# Reshaping a minibinder against SpoVG

Our target was the septation regulator SpoVG from Eubacteriales: MEITNIRIRKLYEESRLKALVSVTLGQELAIHDIKVIQGPQRLFVAMPSRKDENGVFRDIIHPISQQTREQLEEAVLLAYEEEKAANDLLKSNF

We started from this 63-residue helical minibinder: NKKKMKKKEYEEEFKKYLKKLKKASKKEAEKIFDEFLDEFGEEFPELINEFADAFEKKIEAQE

Co-folded model of the target and the binder:
């Protein structure tokens, strides 16, 4: 399954939560509420979750294979960096 | 720097962080998130994902 679109829905500037992201798989499935988070040494990607009947949040969608996990994370982080760079450029006087 | 904690100890610490987060203001929540990420790092990704979702809901609230 191929990632066919990535959209940065919201950028945060003063938070370890950096972005809300949507991706499209195979031009047929959209995943919303993916998060970019600043960990202690790197950015990483958190999948959307929901509260179960015991009040515990669990991922409702996630990559199963390591290859897919790495591809998804790399693609999302690249899209985030591009959007942030574009946004930072717009904020500068030049 | 420290020896790994047992899983039960991680779950107890996670619950303490969640309780602190639920009581926090938005600004306090940012500090709590920083501390949580520094302590847990990448060691328990399912716990990190759960905490990040709770954090996102806290900062998106109308407070």
């Amino acid at each position: 399954m191929e990632i066919t679109n990535i959209r940065i829905r919201k950028l945060y500037e003063e938070s370890r939560l950096k972005a809300l992201v949507s991706v499209t798989l195979g031009q047929e499935l959209a995943i919303h509420d993916i998060k970019v988070i600043q960990g202690p040494q790197r950015l990483f990607v958190a999948m959307p979750s929901r509260k179960d009947e015991n009040g515990v949040f669990r991922d409702i969608i996630h990559p199963i294979s390591q290859q897919t996990r790495e591809q998804l994370e790399e693609a999302v982080l690249l899209a985030y960096e591009e959007e942030k760079a574009a946004n930072d450029l717009l904020k500068s006087n030049f | 720097n420290k020896k790994k904690m047992k899983k039960k100890e991680y779950e107890e610490e996670f619950k303490k962080y969640l309780k602190k987060l639920k009581k926090a203001s938005k600004k306090e929540a940012e500090k709590i998130f920083d501390e949580f990420l520094d302590e847990f790092g990448e060691e328990f990704p399912e716990l990190i994902n759960e905490f990040a979702d709770a954090f996102e809901k806290k900062i998106e609230a109308q407070e």

The site spread across the target's strands and loops, where hydrophobic side chains (Y12, L17, I37, F44, F57) lay among positive ones (K10, R16, K35, R42). The binder met it mainly with helix 2, beside target R16, and helix 3, which stretched from target F44 to Y12.

Every verdict on binding came from a computed assessment of the interface, and the structures too were predicted rather than measured. Each candidate added binder mutations to the best sequence so far, the working design.

## 1. D34E/E56D

The first candidate, D34E/E56D, scored below the starting design. Binder D34 had formed a salt bridge with target R16, while binder E56 had rested against target L17 and K35. Both mutations preserved charge and altered reach, but the candidate could not be placed reliably, so the cause stayed open. We kept the starting design.

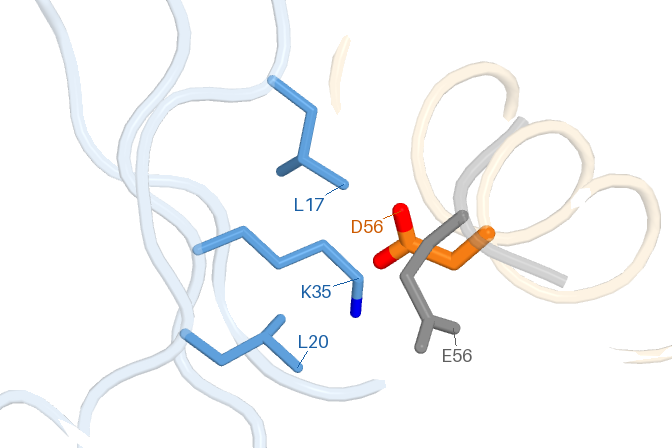
E56D laid onto the earlier pose near target L17, L20 and K35, with the old side chain gray, the new one orange and target residues blue. Dashes in these pictures mark polar contacts in a single prediction; some don't hold up in repeat predictions, and the text doesn't count them.

## 2. E46P

With E46P, predicted binding was improved. The glutamate, early in helix 3, had made no lasting contact. Proline lay against target F57 and R58, and its backbone hydrogen-bonded to target S49. Its rigid ring suits a helix's first turn and may have offered a better packing surface. Although binder D34 lost its salt bridge, this became the working design.

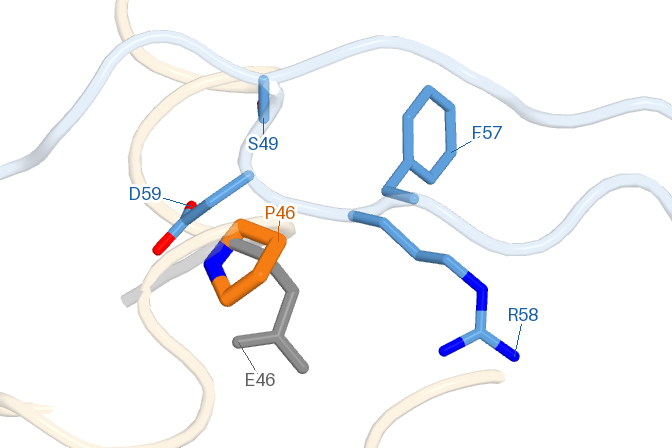
E46P near target S49, F57 and R58, with the old binder laid onto the new pose.

## 3. A52L/E60L

A52L/E60L was predicted to destabilize the complex severely. On helix 3, A52 had sat against target K35, and E60 had made a salt bridge to target K10 and a hydrogen bond to target Y12. No trustworthy pose emerged. Leucine may have crowded the first site and could not supply the polar bonds at the second; we kept neither mutation.

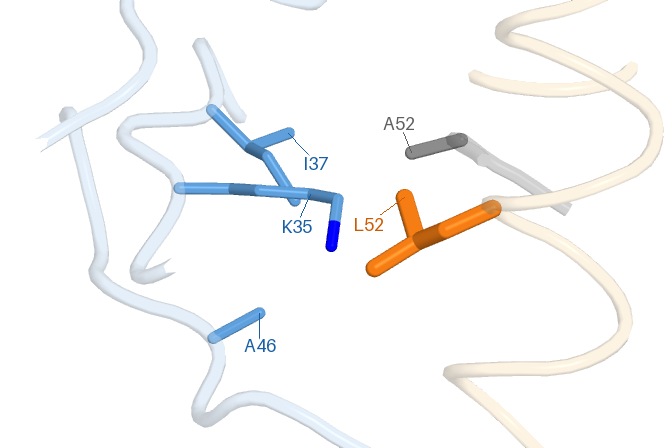
A52L beside target K35, I37 and A46.

## 4. N49H/E50A

Predicted affinity was higher for N49H/E50A. On helix 3, N49 had hydrogen-bonded to target K35 and S49. Histidine instead bonded to the backbone of target D33 and nestled among target K35, A46, M47 and P48. Binder A50 touched target F57, as the glutamate had. The histidine ring plausibly filled its site better, though the two mutations shared the credit and went forward together.

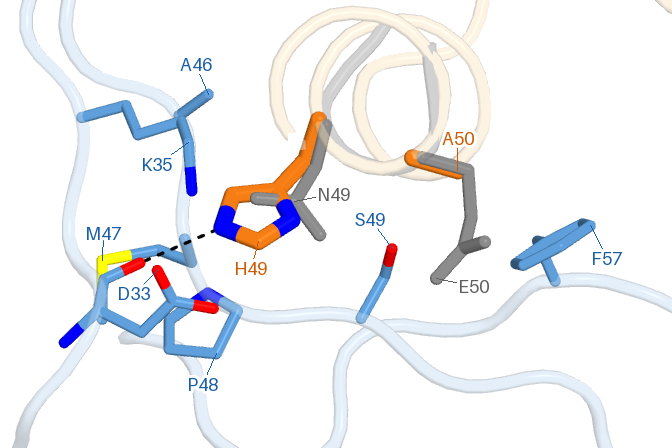
N49H/E50A among target D33, K35, A46, M47, P48 and F57.

## 5. E11A/F14L/F33E

E11A/F14L/F33E scored far below the working design and was dropped. On helix 1, position 11 still only grazed the target, and L14 retained the contact with target F57. On helix 2, F33 had covered target R16 and L17; glutamate instead hydrogen-bonded to target S15 and the backbone of R16 and L17. Binder F55 and I59 also lost packing contacts. Perhaps the new bonds could not repay the lost hydrophobic contact, but no mutation was isolated.

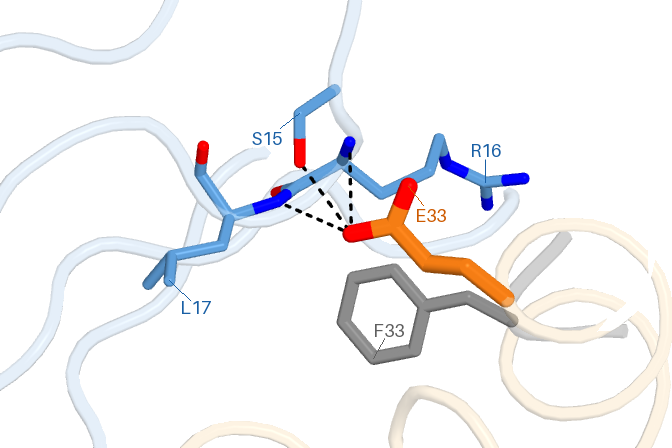
F33E beside target S15, R16 and L17.

## 6. L47I/A52N

L47I/A52N was expected to reduce affinity greatly. These helix 3 positions had leaned on target F57 and K35, respectively, and the new arrangement was too uncertain to read. Isoleucine branches closer to the backbone than leucine, and asparagine is larger and more polar than alanine, so either might have spoiled a close fit. The working design stood.

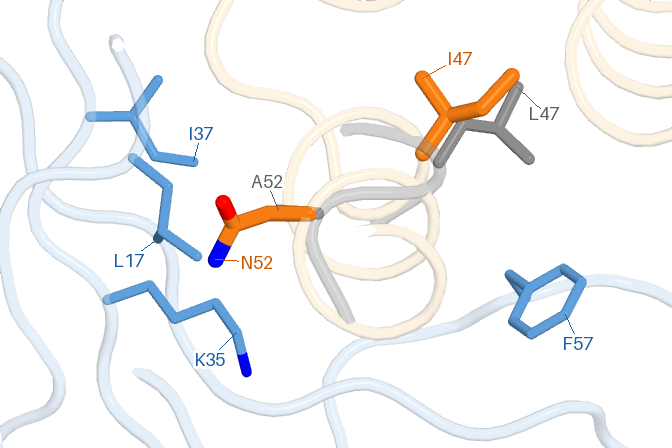
L47I/A52N laid onto the earlier pose near target L17, K35, I37 and F57.

## 7. F33L/A50R/Q62N

For F33L/A50R/Q62N, predicted binding was reduced. Binder L33 kept contact with target R16 but not L17, binder R50 still met target F57, and position 62 remained without a stable partner. Arginine may have been unwelcome near so positive a surface, but the contacts singled out no cause. We set the candidate aside.

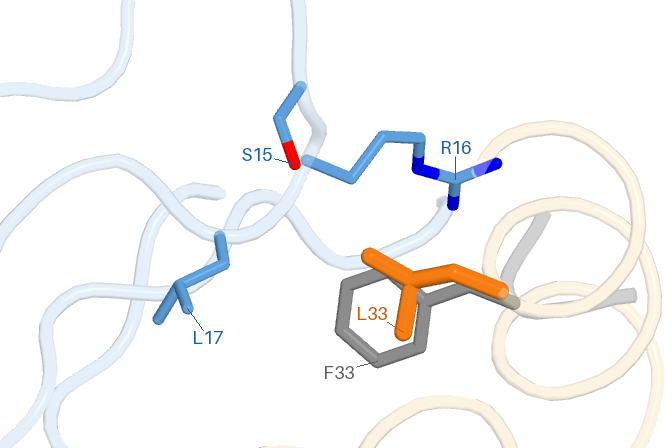
F33L next to target S15, R16 and L17.

## 8. I59L

I59L left predicted binding essentially unchanged. Near the end of helix 3, both isomers lay against target Y12, suggesting that either hydrophobic shape would serve, although binder E60 lost its hydrogen bond to that tyrosine. We retained isoleucine.

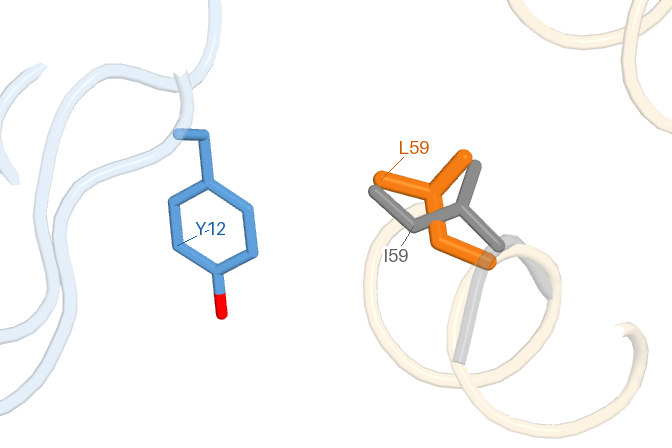
I59L beside target Y12.

## 9. E30D/L37A

E30D/L37A scored about level with the working design and was not adopted. On helix 2, either acid at position 30 only brushed target E14 and S15. Alanine at 37 still reached target R16 but no longer I37, while binder D34 regained its salt bridge. The lost contact was apparently dispensable or compensated.

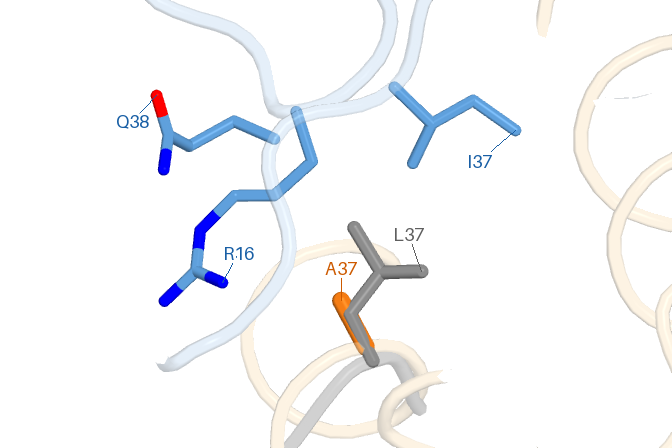
L37A near target R16, I37 and Q38.

## 10. E11W/E30K/E56D

E11W/E30K/E56D was predicted to stabilize the complex. Tryptophan reached from helix 1 onto target G55 and F57, where glutamate had only skimmed target V56, and binder K30 stayed peripheral. Binder D56 held on to target Y12 and L17, giving up both a salt bridge with target K35 and a close approach to the acidic target D33. Added packing or eased repulsion could explain the gain. All three mutations were carried forward.

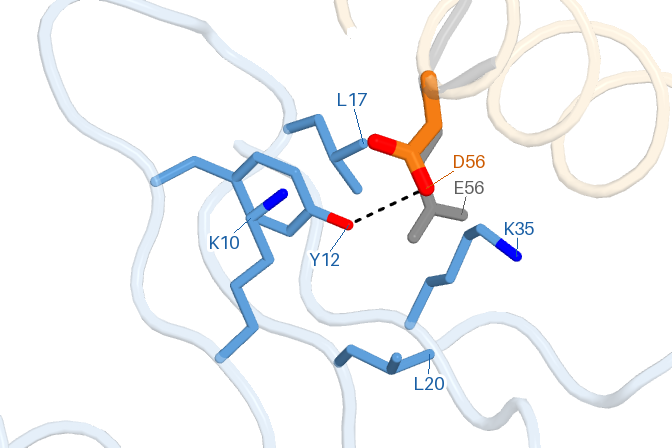
E56D among target K10, Y12, L17 and K35.

## 11. D38F/P45L

Predicted affinity was much lower with D38F/P45L, which we discarded. D38, on helix 2, had paired with target R16, whereas binder P45 had no consistent contact. Removing that salt bridge was a plausible cause, but the candidate had no dependable pose, and the leucine could also have mattered.

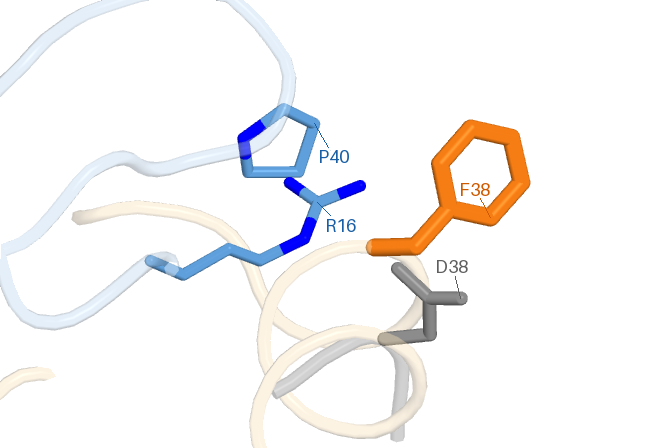
D38F near target R16 and P40.

## 12. F36Y

F36Y made no appreciable difference to predicted binding. Neither ring at this helix 2 position engaged the target steadily, so the added hydroxyl had no evident partner there. Phenylalanine stayed.

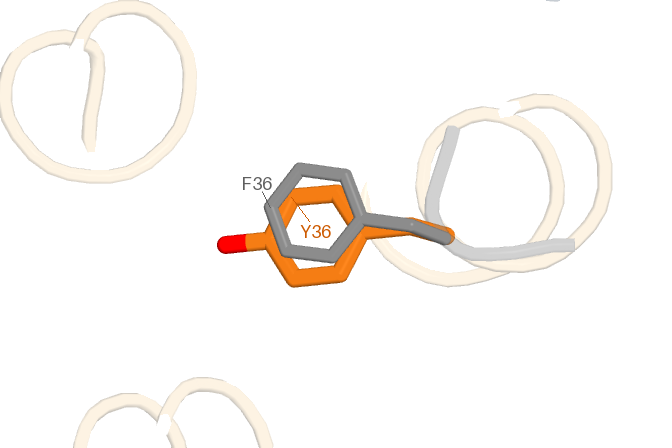
F36Y, with no target residue close enough to be drawn.

## 13. F33L/P45S

F33L/P45S scored above the working design and replaced it. Binder L33 again touched target R16 without L17, and serine, at the start of helix 3, came lightly against target V45, A46 and M47. Elsewhere, binder I48 and A52 gained contacts with target I37 and L17, respectively, while binder E42 and D56 lost some packing. Helix 3 may have settled differently. Having now appeared in both a gain and a loss, F33L could not be judged alone.

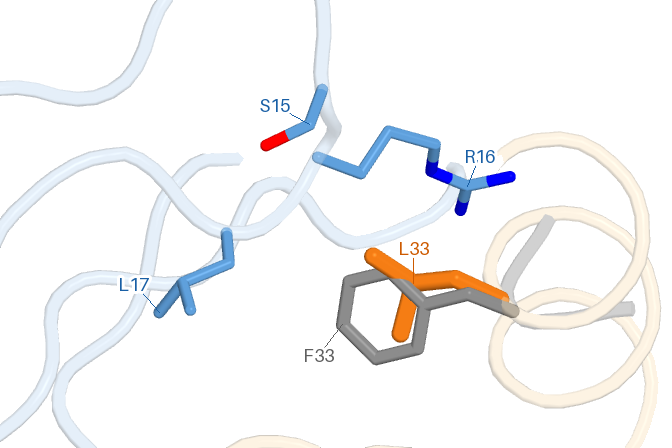
F33L alongside target S15, R16 and L17.

## 14. A50L/F55V

With A50L/F55V, predicted binding was sharply reduced. On helix 3, A50 had met target F57, and F55 had covered target S15 and L17. The candidate's placement was uncertain, but valine, smaller and less suited to helices, may have left that loop uncovered, or leucine may have fitted poorly. Neither was kept.

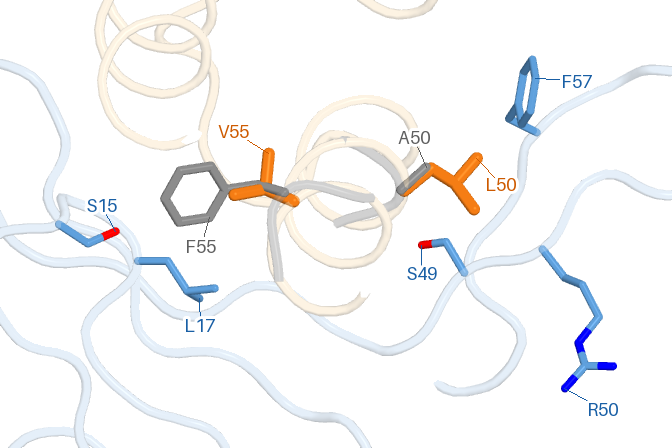
A50L/F55V near target S15, L17, S49 and F57.

## 15. W11S/D53T

W11S/D53T was expected to enhance affinity. Serine surrendered the tryptophan's contacts with target G55, V56 and F57. On helix 3, D53 had formed a salt bridge with target K35 but sat close to the like-charged target D33; neutral threonine hydrogen-bonded to the lysine without that conflict. Relief of repulsion was a reasonable, though unisolated, explanation. Both mutations entered the working design.

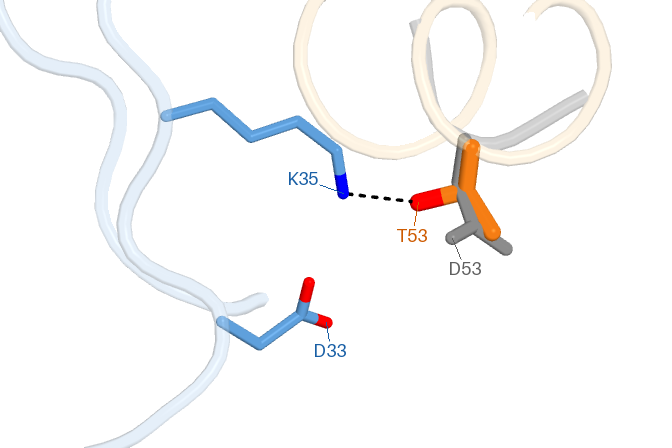
D53T beside target D33 and K35.

## 16. I32V/I48V

Predicted affinity held roughly steady with I32V/I48V. Position 32, on helix 2, had no regular target partner, and valine at 48, on helix 3, reached target I37 and F44 as isoleucine had. The smaller side chains seemed sufficient, but we kept the isoleucines.

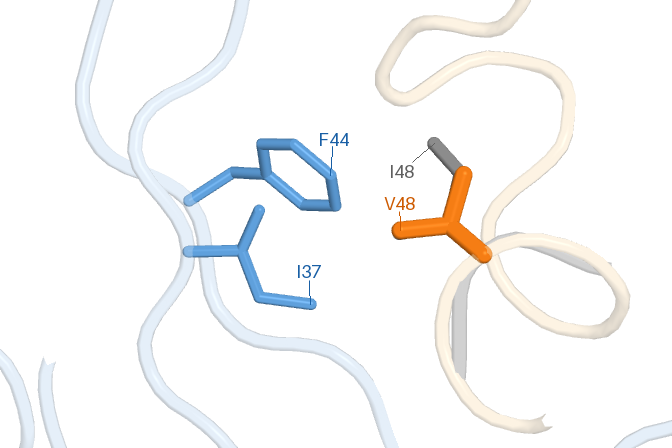
I48V against target I37 and F44.

## 17. F36Y

F36Y, tried on the updated working design, scored below it and was rejected. Position 36 still made no sustained contact, yet binder I48 and A52 lost their packing against target I37 and L17, while other contacts appeared. The effect was presumably indirect and dependent on the surrounding sequence.

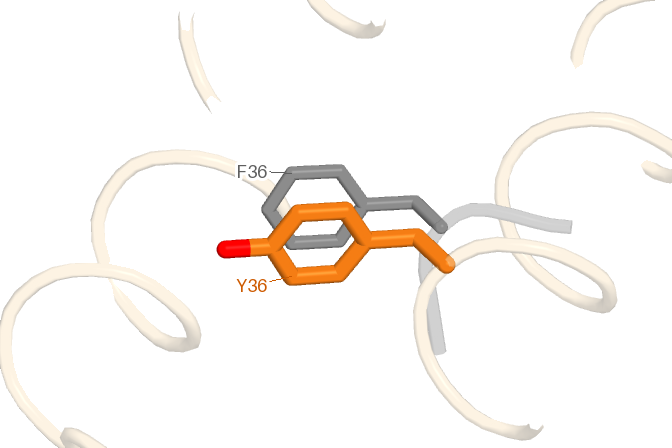
F36Y, with no target residue within drawing range.

## What the predictions favored

The best design was candidate 15, which scored far above the start: NKKKMKKKEYSEEFKKYLKKLKKASKKEAKKILDEFLDEFGEEFSPLIHAFATAFDKKIEAQE

It carried E11S/E30K/F33L/P45S/E46P/N49H/E50A/D53T/E56D, and its interface was predicted with confidence.

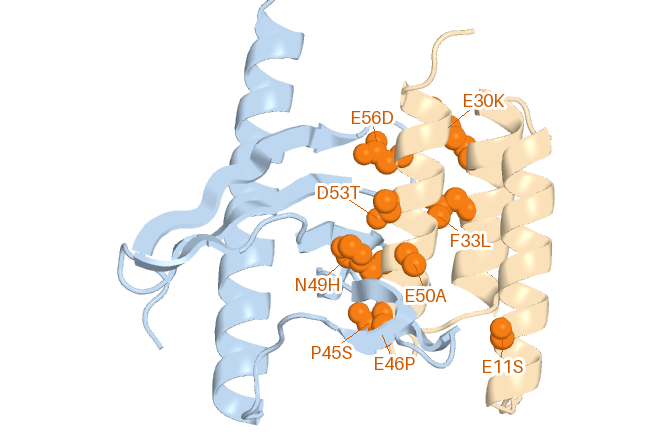
The final complex, with the target pale blue, the binder pale orange and side chains that differ from the start as orange spheres.

The predictions favored an interface carried by helix 3. Proline at 46 joined binder F14, L47 and A50 around target F57, and histidine at 49 fitted between target K35 and P48. Aliphatic residues served at 48, against target I37 and F44, and at 59, against target Y12. Hydrophobic residues at 33 and 55, with a small alanine at 52, covered target L17.

Acids were favored at binder 38, 42 and 60, facing target R16, R42 and K10. Near target D33, the preference appeared to be for a neutral hydrogen-bonding residue at 53 and a short acid at 56.

The steepest predicted losses all involved combined mutations, so the cautions remained tentative: avoid enlarging binder A52, putting charge at 33, shrinking binder F55, or trading the acids at 38 and 60 for hydrophobic side chains.